# Designing a minibinder for a GreA/GreB protein

The target is a transcription elongation factor GreA/GreB C-terminal domain-containing protein from the Parcubacteria group.

Target sequence: MSDSLYFTRSGLTKIREDIEKLEKRLQDLQSQTAIVAEVGGDQWHDNSAYESLVIDIRGVDRRLAELHRILNAAKLVEPPTNVDKVTIGTKVKIICDGEVAMWEIVGFGESEPDLNFIAYNTPLAAIIMGRCKGEIVKGKIAGCPVTIEVLEIARAFS

Starting binder: MRRRGRRERRREREARRAFRRAVRRAARSRDLRRIARKAHIKGLAAGLDLEDQARILRDVLREEGFSPEEVERAAELLLRAWLGDEEYEEYVRQ

Modelled complex:
């Protein structure tokens, strides 16, 4: 991926909410660590609770750093004014290897296969981004060649 | 998760069965990349969340005699096909 990550307004709201949740989780873990440190002022207390908290804190810290890096690269995209090309905010009907599927192309971080959302920068979406109705496009999925035909493009908003 | 009706639960069971059959058929090739590609393409139509797809893929390949390493590589290929490499790396850290 290049230097920018393209987000819908909904995607930006979600990543900010995720950050808030993790910040609260971090504060909670840090407060628990302080309590464990006060109680275990000697060696007879079990260190497994403390070690578990340290692991959890490191995980939350790492995830927060990643989310902030993502947000720092984020650019907001607005819904499209037309649907002549596959873009973020369009619903696309494709056929690939005899399977027909309809997908909404969403912004970074918004992929949800059970809701038929696929982010623009995922391998499948990247193959068809910018293509028009009727185009047949070749690409690779899992290292294997695929041929995809764009059957229909419509507005995602109903 | 939200409460689901009888028709939605039936549709999900049918989707899981169809996905499972497609993966088992693809497994005959013994080619991990081809299996992951076929699973991804079928998953596009299935409406199953990604963890269900990965779990079913792993289960089928274990049943079909793939080694633990092969099972995890195929699951990795499927997940990378859905997420892209950058998001996959973050996904596995969780």
């Amino acid at each position: 991926m290049s230097d920018s990550l393209y987000f819908t307004r909904s995607g930006l709201t979600k990543i900010r909410e995720d950050i808030e949740k993790l910040e609260k989780r971090l504060q909670d873990l840090q407060s628990q660590t302080a309590i464990v440190a006060e109680v275990g002022g000697d060696q007879w207390h079990d260190n497994s609770a403390y070690e578990s908290l340290v692991i959890d804190i490191r995980g939350v810290d790492r995830r927060l750093a990643e989310l902030h890096r993502i947000l720092n690269a984020a650019k907001l995209v607005e819904p499209p004014t037309n649907v002549d090309k596959v873009t973020i905010g369009t619903k696309v009907k494709i056929i690939c290897d005899g399977e027909v599927a309809m997908w909404e192309i969403v912004g970074f971080g918004e992929s949800e296969p059970d809701l038929n959302f696929i982010a623009y920068n995922t391998p499948l979406a990247a193959i068809i981004m910018g293509r028009c109705k009727g185009e047949i496009v070749k690409g690779k999925i899992a290292g294997c060649p695929v041929t995809i035909e764009v059957l229909e493009i419509a507005r995602a908003f109903s | 998760m939200r409460r689901r009706g009888r028709r939605e639960r039936r549709r999900e069971r049918e989707a899981r069965r169809a996905f499972r059959r497609a993966v088992r058929r693809a497994a005959r090739s013994r080619d991990l990349r081809r299996i992951a590609r076929k699973a991804h393409i079928k998953g596009l139509a299935a409406g199953l969340d990604l963890e269900d797809q990965a779990r079913i893929l792993r289960d089928v390949l274990r049943e079909e005699g793939f080694s633990p390493e092969e099972v995890e590589r195929a699951a990795e290929l499927l997940l990378r096909a859905w997420l892209g490499d950058e998001e996959y790396e973050e996904y596995v850290r969780q």

All structures and binding outcomes here are computed predictions, untested by experiment.

## Helix 5, helix 2 and the adjoining loop

Q: Binder E86, in helix 5, has no steady target contact. Should I expect E86Q to boost binding?

A: No, expect little change. Q86 rests against target M1 without apparent benefit, so the starting design remains the running best.

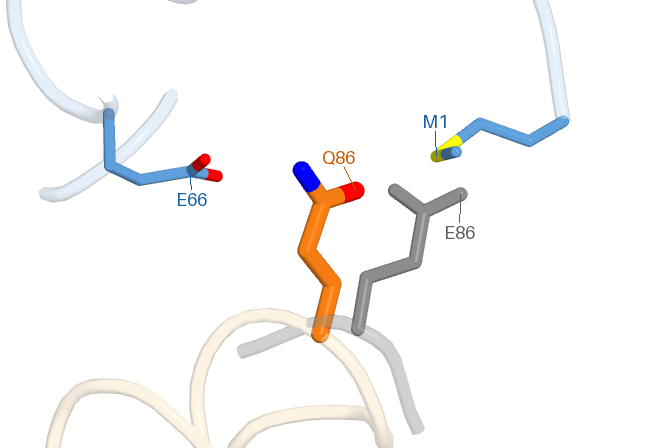
E86Q near target M1 and E66, with the old side chain gray, the new one orange and target residues blue. In every panel, a dashed line is a polar contact in that particular model; a bond that most other predictions lack is treated as absent in the text.

Q: In helix 2, binder R37 forms a salt bridge with target D97, touches C144 and V146, and hydrogen-bonds to P145's backbone. Does the R37A mutant hold on as well?

A: Yes, and it is predicted to hold better, becoming the running best. A37 nestles against target I141 and C144, and binder I41 also reaches I141. A small side chain may let the helix settle against this hydrophobic patch.

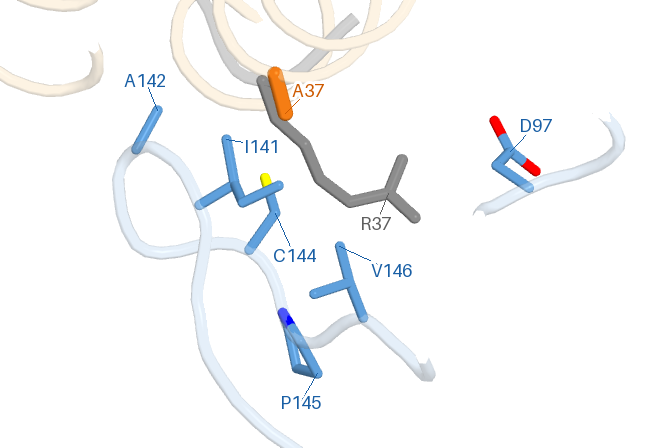
R37A beside target D97, I141, C144 and V146.

Q: Binder loop residues G47 and L48 only graze target P113 and D114. Weaker or stronger: the binder with G47R and L48K?

A: Far weaker, by prediction, with no reliable bound arrangement. Losing glycine's flexibility or adding two positive charges could upset the loop, but neither swap is tested alone.

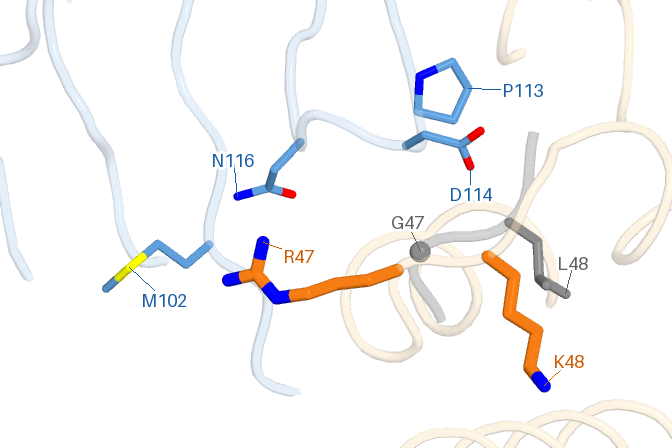
G47R and L48K near target P113 and D114.

Q: Binder H40, in helix 2, touches target I141, while binder E90, in helix 5, forms a salt bridge with target R63. True or false: with H40F and E90R, binding falls below the running best.

A: False; predicted binding improves, and both swaps carry forward. F40 contacts target L124 as well as I141, and R90 pairs with target E66. Phenylalanine plausibly suits those greasy neighbors, though either swap could be responsible.

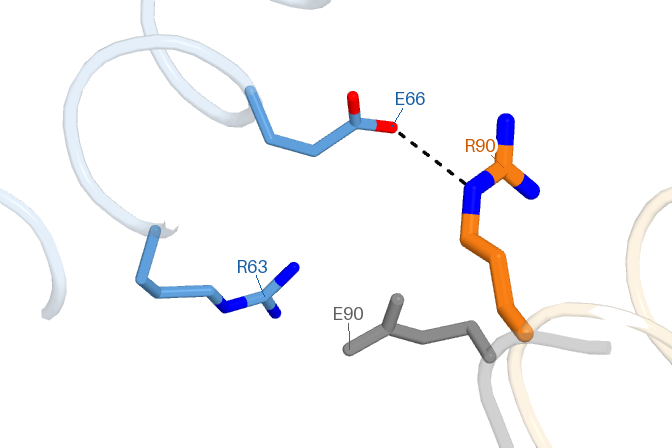
E90R beside target R63 and E66.

Q: Binder loop residue D49 lies against target D114, another negative charge. Should the D49K mutant be considered a downgrade?

A: No, it is modelled as a lateral move and is not kept. K49 still touches target D114 but forms no salt bridge. Lost helix 2 contacts with target I141 and E99 may offset any relief from repulsion.

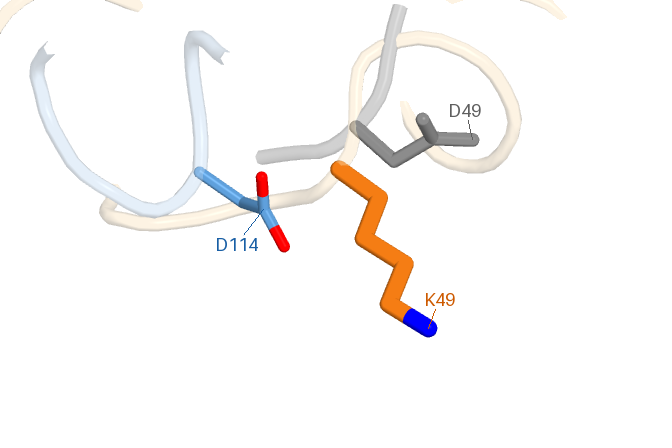
D49K beside target D114.

Q: Binder R90 has a salt bridge to target E66. Should I expect R90Y to boost binding?

A: No, expect about the same, so R90 stays. Y90 leans on target R63 and I70 instead. Either this packing compensates for the salt bridge, or the bridge contributes little.

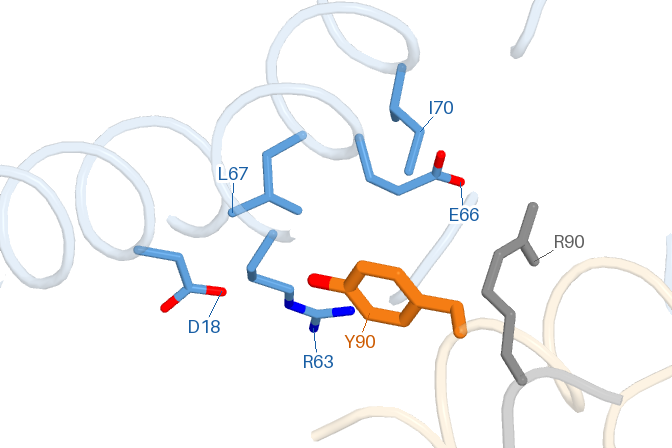
R90Y among target R63, E66 and I70.

## Around the target's S111 and C144 loops

Q: Neither binder L78, in helix 4, nor E87, in helix 5, has a steady target contact in the running best. Does the mutant with L78F and E87Q hold on as well?

A: Yes, and its modelled grip improves, making it the running best. Q87 touches target G109 and S111, hydrogen-bonding to the S111 backbone, and binder L50, L83 and E86 gain contacts. A neutral amide may suit this loop better than an acid. F78 makes no steady contact, but could help indirectly.

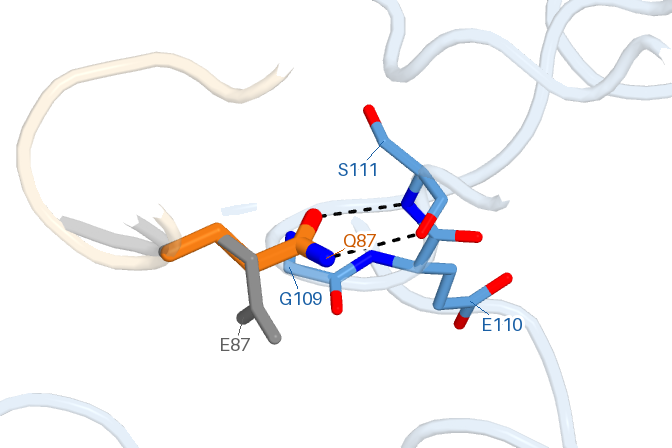
E87Q by target G109, E110 and S111, with the old binder overlaid on the new pose.

Q: Binder I41, in helix 2, touches target C96, D97 and E99; binder loop residue G65 has no lasting contact. Weaker or stronger with I41V and G65R?

A: Neither, by prediction, and both are dropped. V41 retains target C96 and E99, while R65 finds no partner. A slightly smaller branched side chain seems adequate, even though binder K38 loses its salt bridge to target D97.

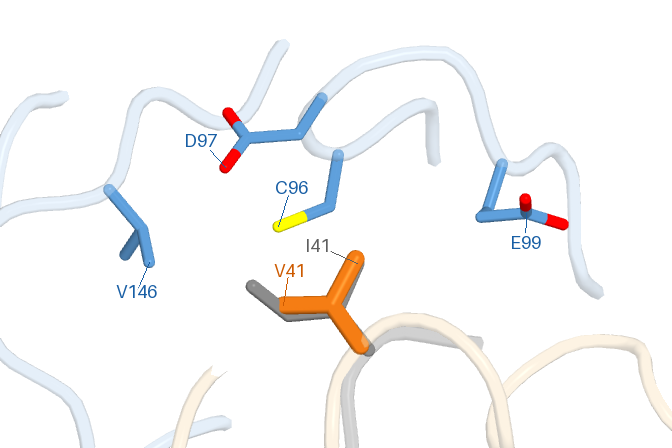
I41V beside target C96, D97 and E99.

Q: Binder F40 contacts target L124 and I141, and binder Q87 bonds to target S111. True or false: reverting both, with F40H and Q87E, weakens binding.

A: True; predicted binding is far worse. H40 reaches only target I141, E87 has no steady partner, and backbone hydrogen bonds from binder L44 and L50 disappear. This suggests that F40, Q87 or both help seat the wider interface.

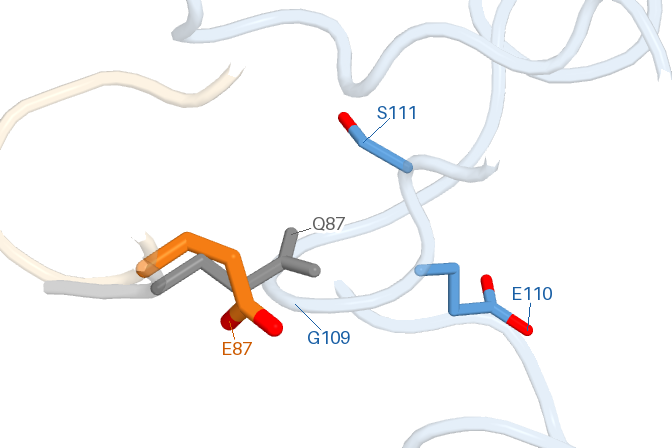
Q87E near target G109, E110 and S111.

Q: Binder A37 sits against target I141 and C144. Is A37D a downgrade from the running best?

A: No, the prediction is essentially level, and A37 stays. D37 hydrogen-bonds to the backbone of target A142 and C144, perhaps trading hydrophobic packing for polar contacts of similar value.

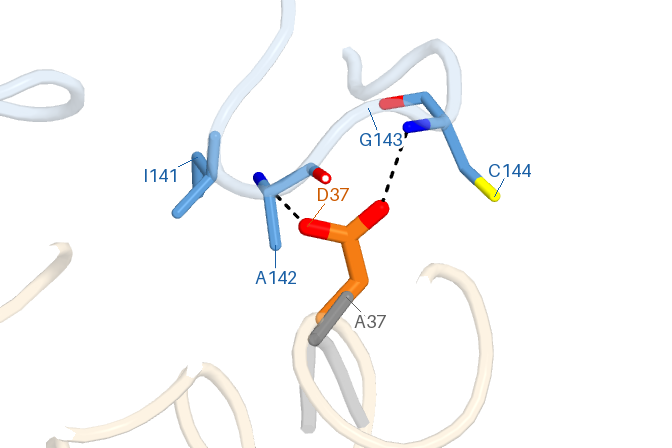
A37D beside target I141, A142 and C144.

## Helices 2 and 4 and their neighbors

Q: Binder L83, in helix 4, rests on target P113, while binder Q87 engages target G109 and S111. Should I expect L83Q with Q87H to boost binding?

A: No, expect a steep decline. The binder shifts, leaving Q83 just brushing target T122 and P123, and H87 grazing target F108. Losing both a hydrophobic contact and a hydrogen bond probably hurts, though their shares are unknown.

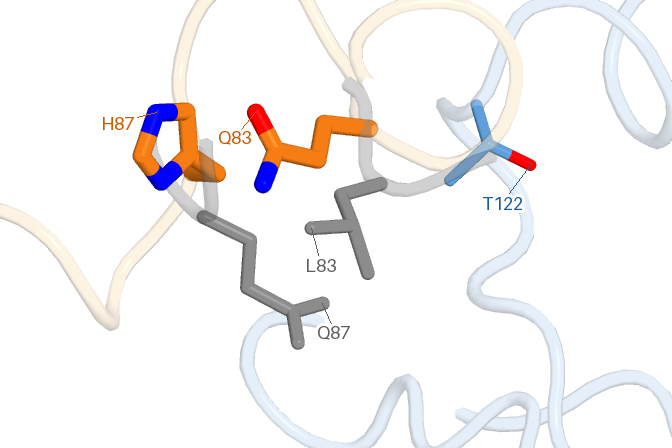
L83Q and Q87H with target T122, the old binder overlaid on the new pose.

Q: Binder L44, in helix 2, lies against target W103 and makes a backbone hydrogen bond to it. Does the L44K mutant hold on as well?

A: No, its predicted hold is much poorer. K44 touches target A101 and W103 and bonds to N116, but the hydrogen bond to W103 is gone. A charge is probably costly in such hydrophobic surroundings.

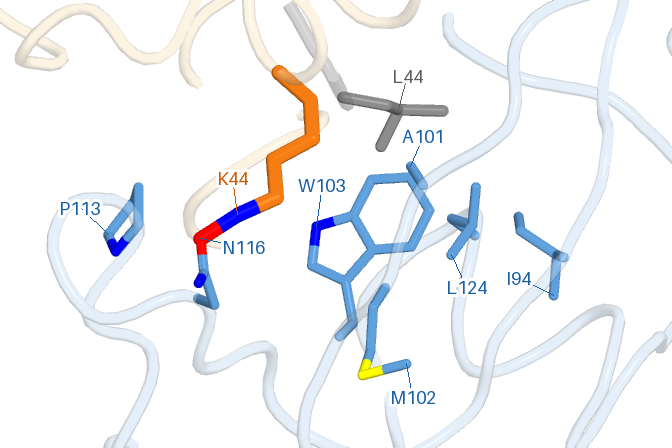
L44K among target A101, W103 and N116.

Q: Binder R80, in helix 4, scarcely reaches target P123. Weaker or stronger with R80L?

A: Neither, as modelled, so R80 stays. L80 is just as marginal a contact, suggesting this position contributes little.

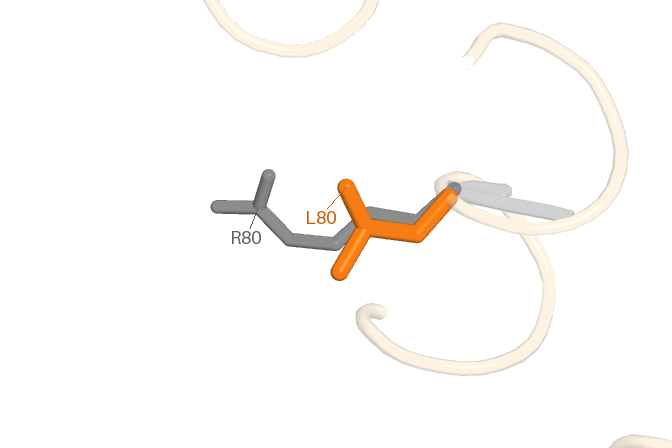
R80L, with no target residue close enough to draw.

Q: Binder A45, in helix 2, skims target E99, V100 and A101, and binder L83 contacts target P113. True or false: A45R with L83S binds less well than the running best.

A: True, predicted binding declines. R45 gains a salt bridge to target E99 and a hydrogen bond to V100's backbone. However, the binder shifts, S83 leaves target P113, and binder Q87 loses its hydrogen bond. Those losses seem to outweigh the gains, though either swap might cause the shift.

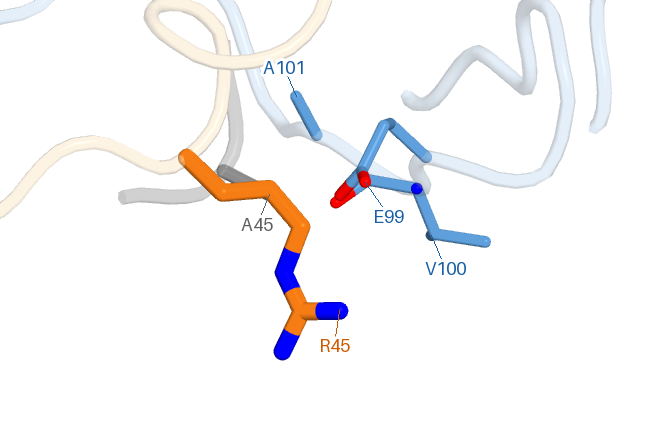
A45R beside target E99, V100 and A101.

Q: Binder R33, in helix 2, lightly brushes target A142 through C144, while binder I41 contacts target C96, D97 and E99. Is R33V with I41Y a downgrade?

A: Yes, a large predicted downgrade. V33 touches target G143 and Y41 meets target C96, D97 and V146, but the binder moves, losing hydrogen bonds to target W103 and D114. Tyrosine may be too bulky where isoleucine and valine fit, although R33V could share the blame.

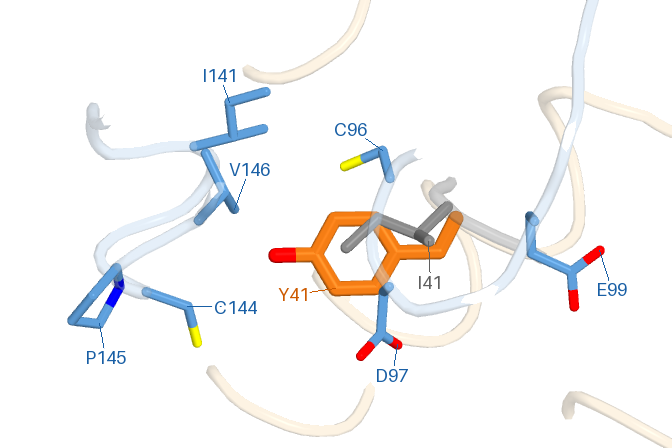
I41Y among target C96, D97, E99 and V146.

Q: Binder D49 still sits against the like-charged target D114. Should I expect D49A to boost binding?

A: No, expect no real change, and D49 stays. A49 hardly reaches target D114. With negative, positive and neutral residues faring alike, charge here seems unimportant.

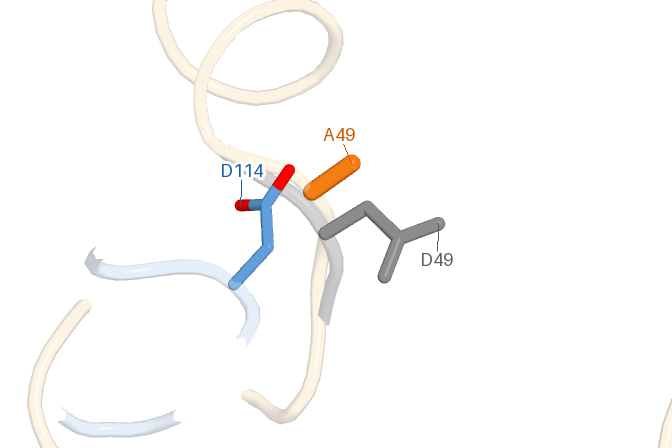
D49A near target D114.

## The whole interface

The best design carries R37A, H40F, L78F, E87Q and E90R. It has a confidently modelled interface and is predicted to bind far better than the start.

Final binder: MRRRGRRERRREREARRAFRRAVRRAARSRDLRRIAAKAFIKGLAAGLDLEDQARILRDVLREEGFSPEEVERAAELFLRAWLGDEQYERYVRQ

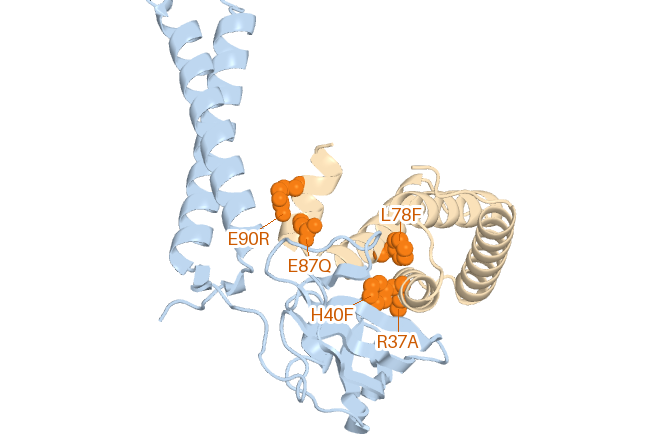
The final complex, with the target pale blue, the binder pale orange and changed side chains as orange spheres.

The predictions favor a hydrophobic face on binder helix 2: F40 against target L124 and I141, isoleucine or valine at 41 against target C96, and L44 against target W103. Binder position 37 does well with a short side chain, either alanine or aspartate. Alongside, binder K38 and K42 form salt bridges with target D97 and E99.

Further along the binder, the favored design sets hydrophobic W82 and L83 against target P113, and the neutral Q87 against the backbone of target S111. Binder positions 49, 80 and 90 appear more forgiving.

The predictions argue against lysine at binder position 44. More tentatively, since the evidence comes from paired swaps, they also discourage a bulky ring at 41, polar residues at 83, replacing Q87, and long positive side chains at 47 and 48.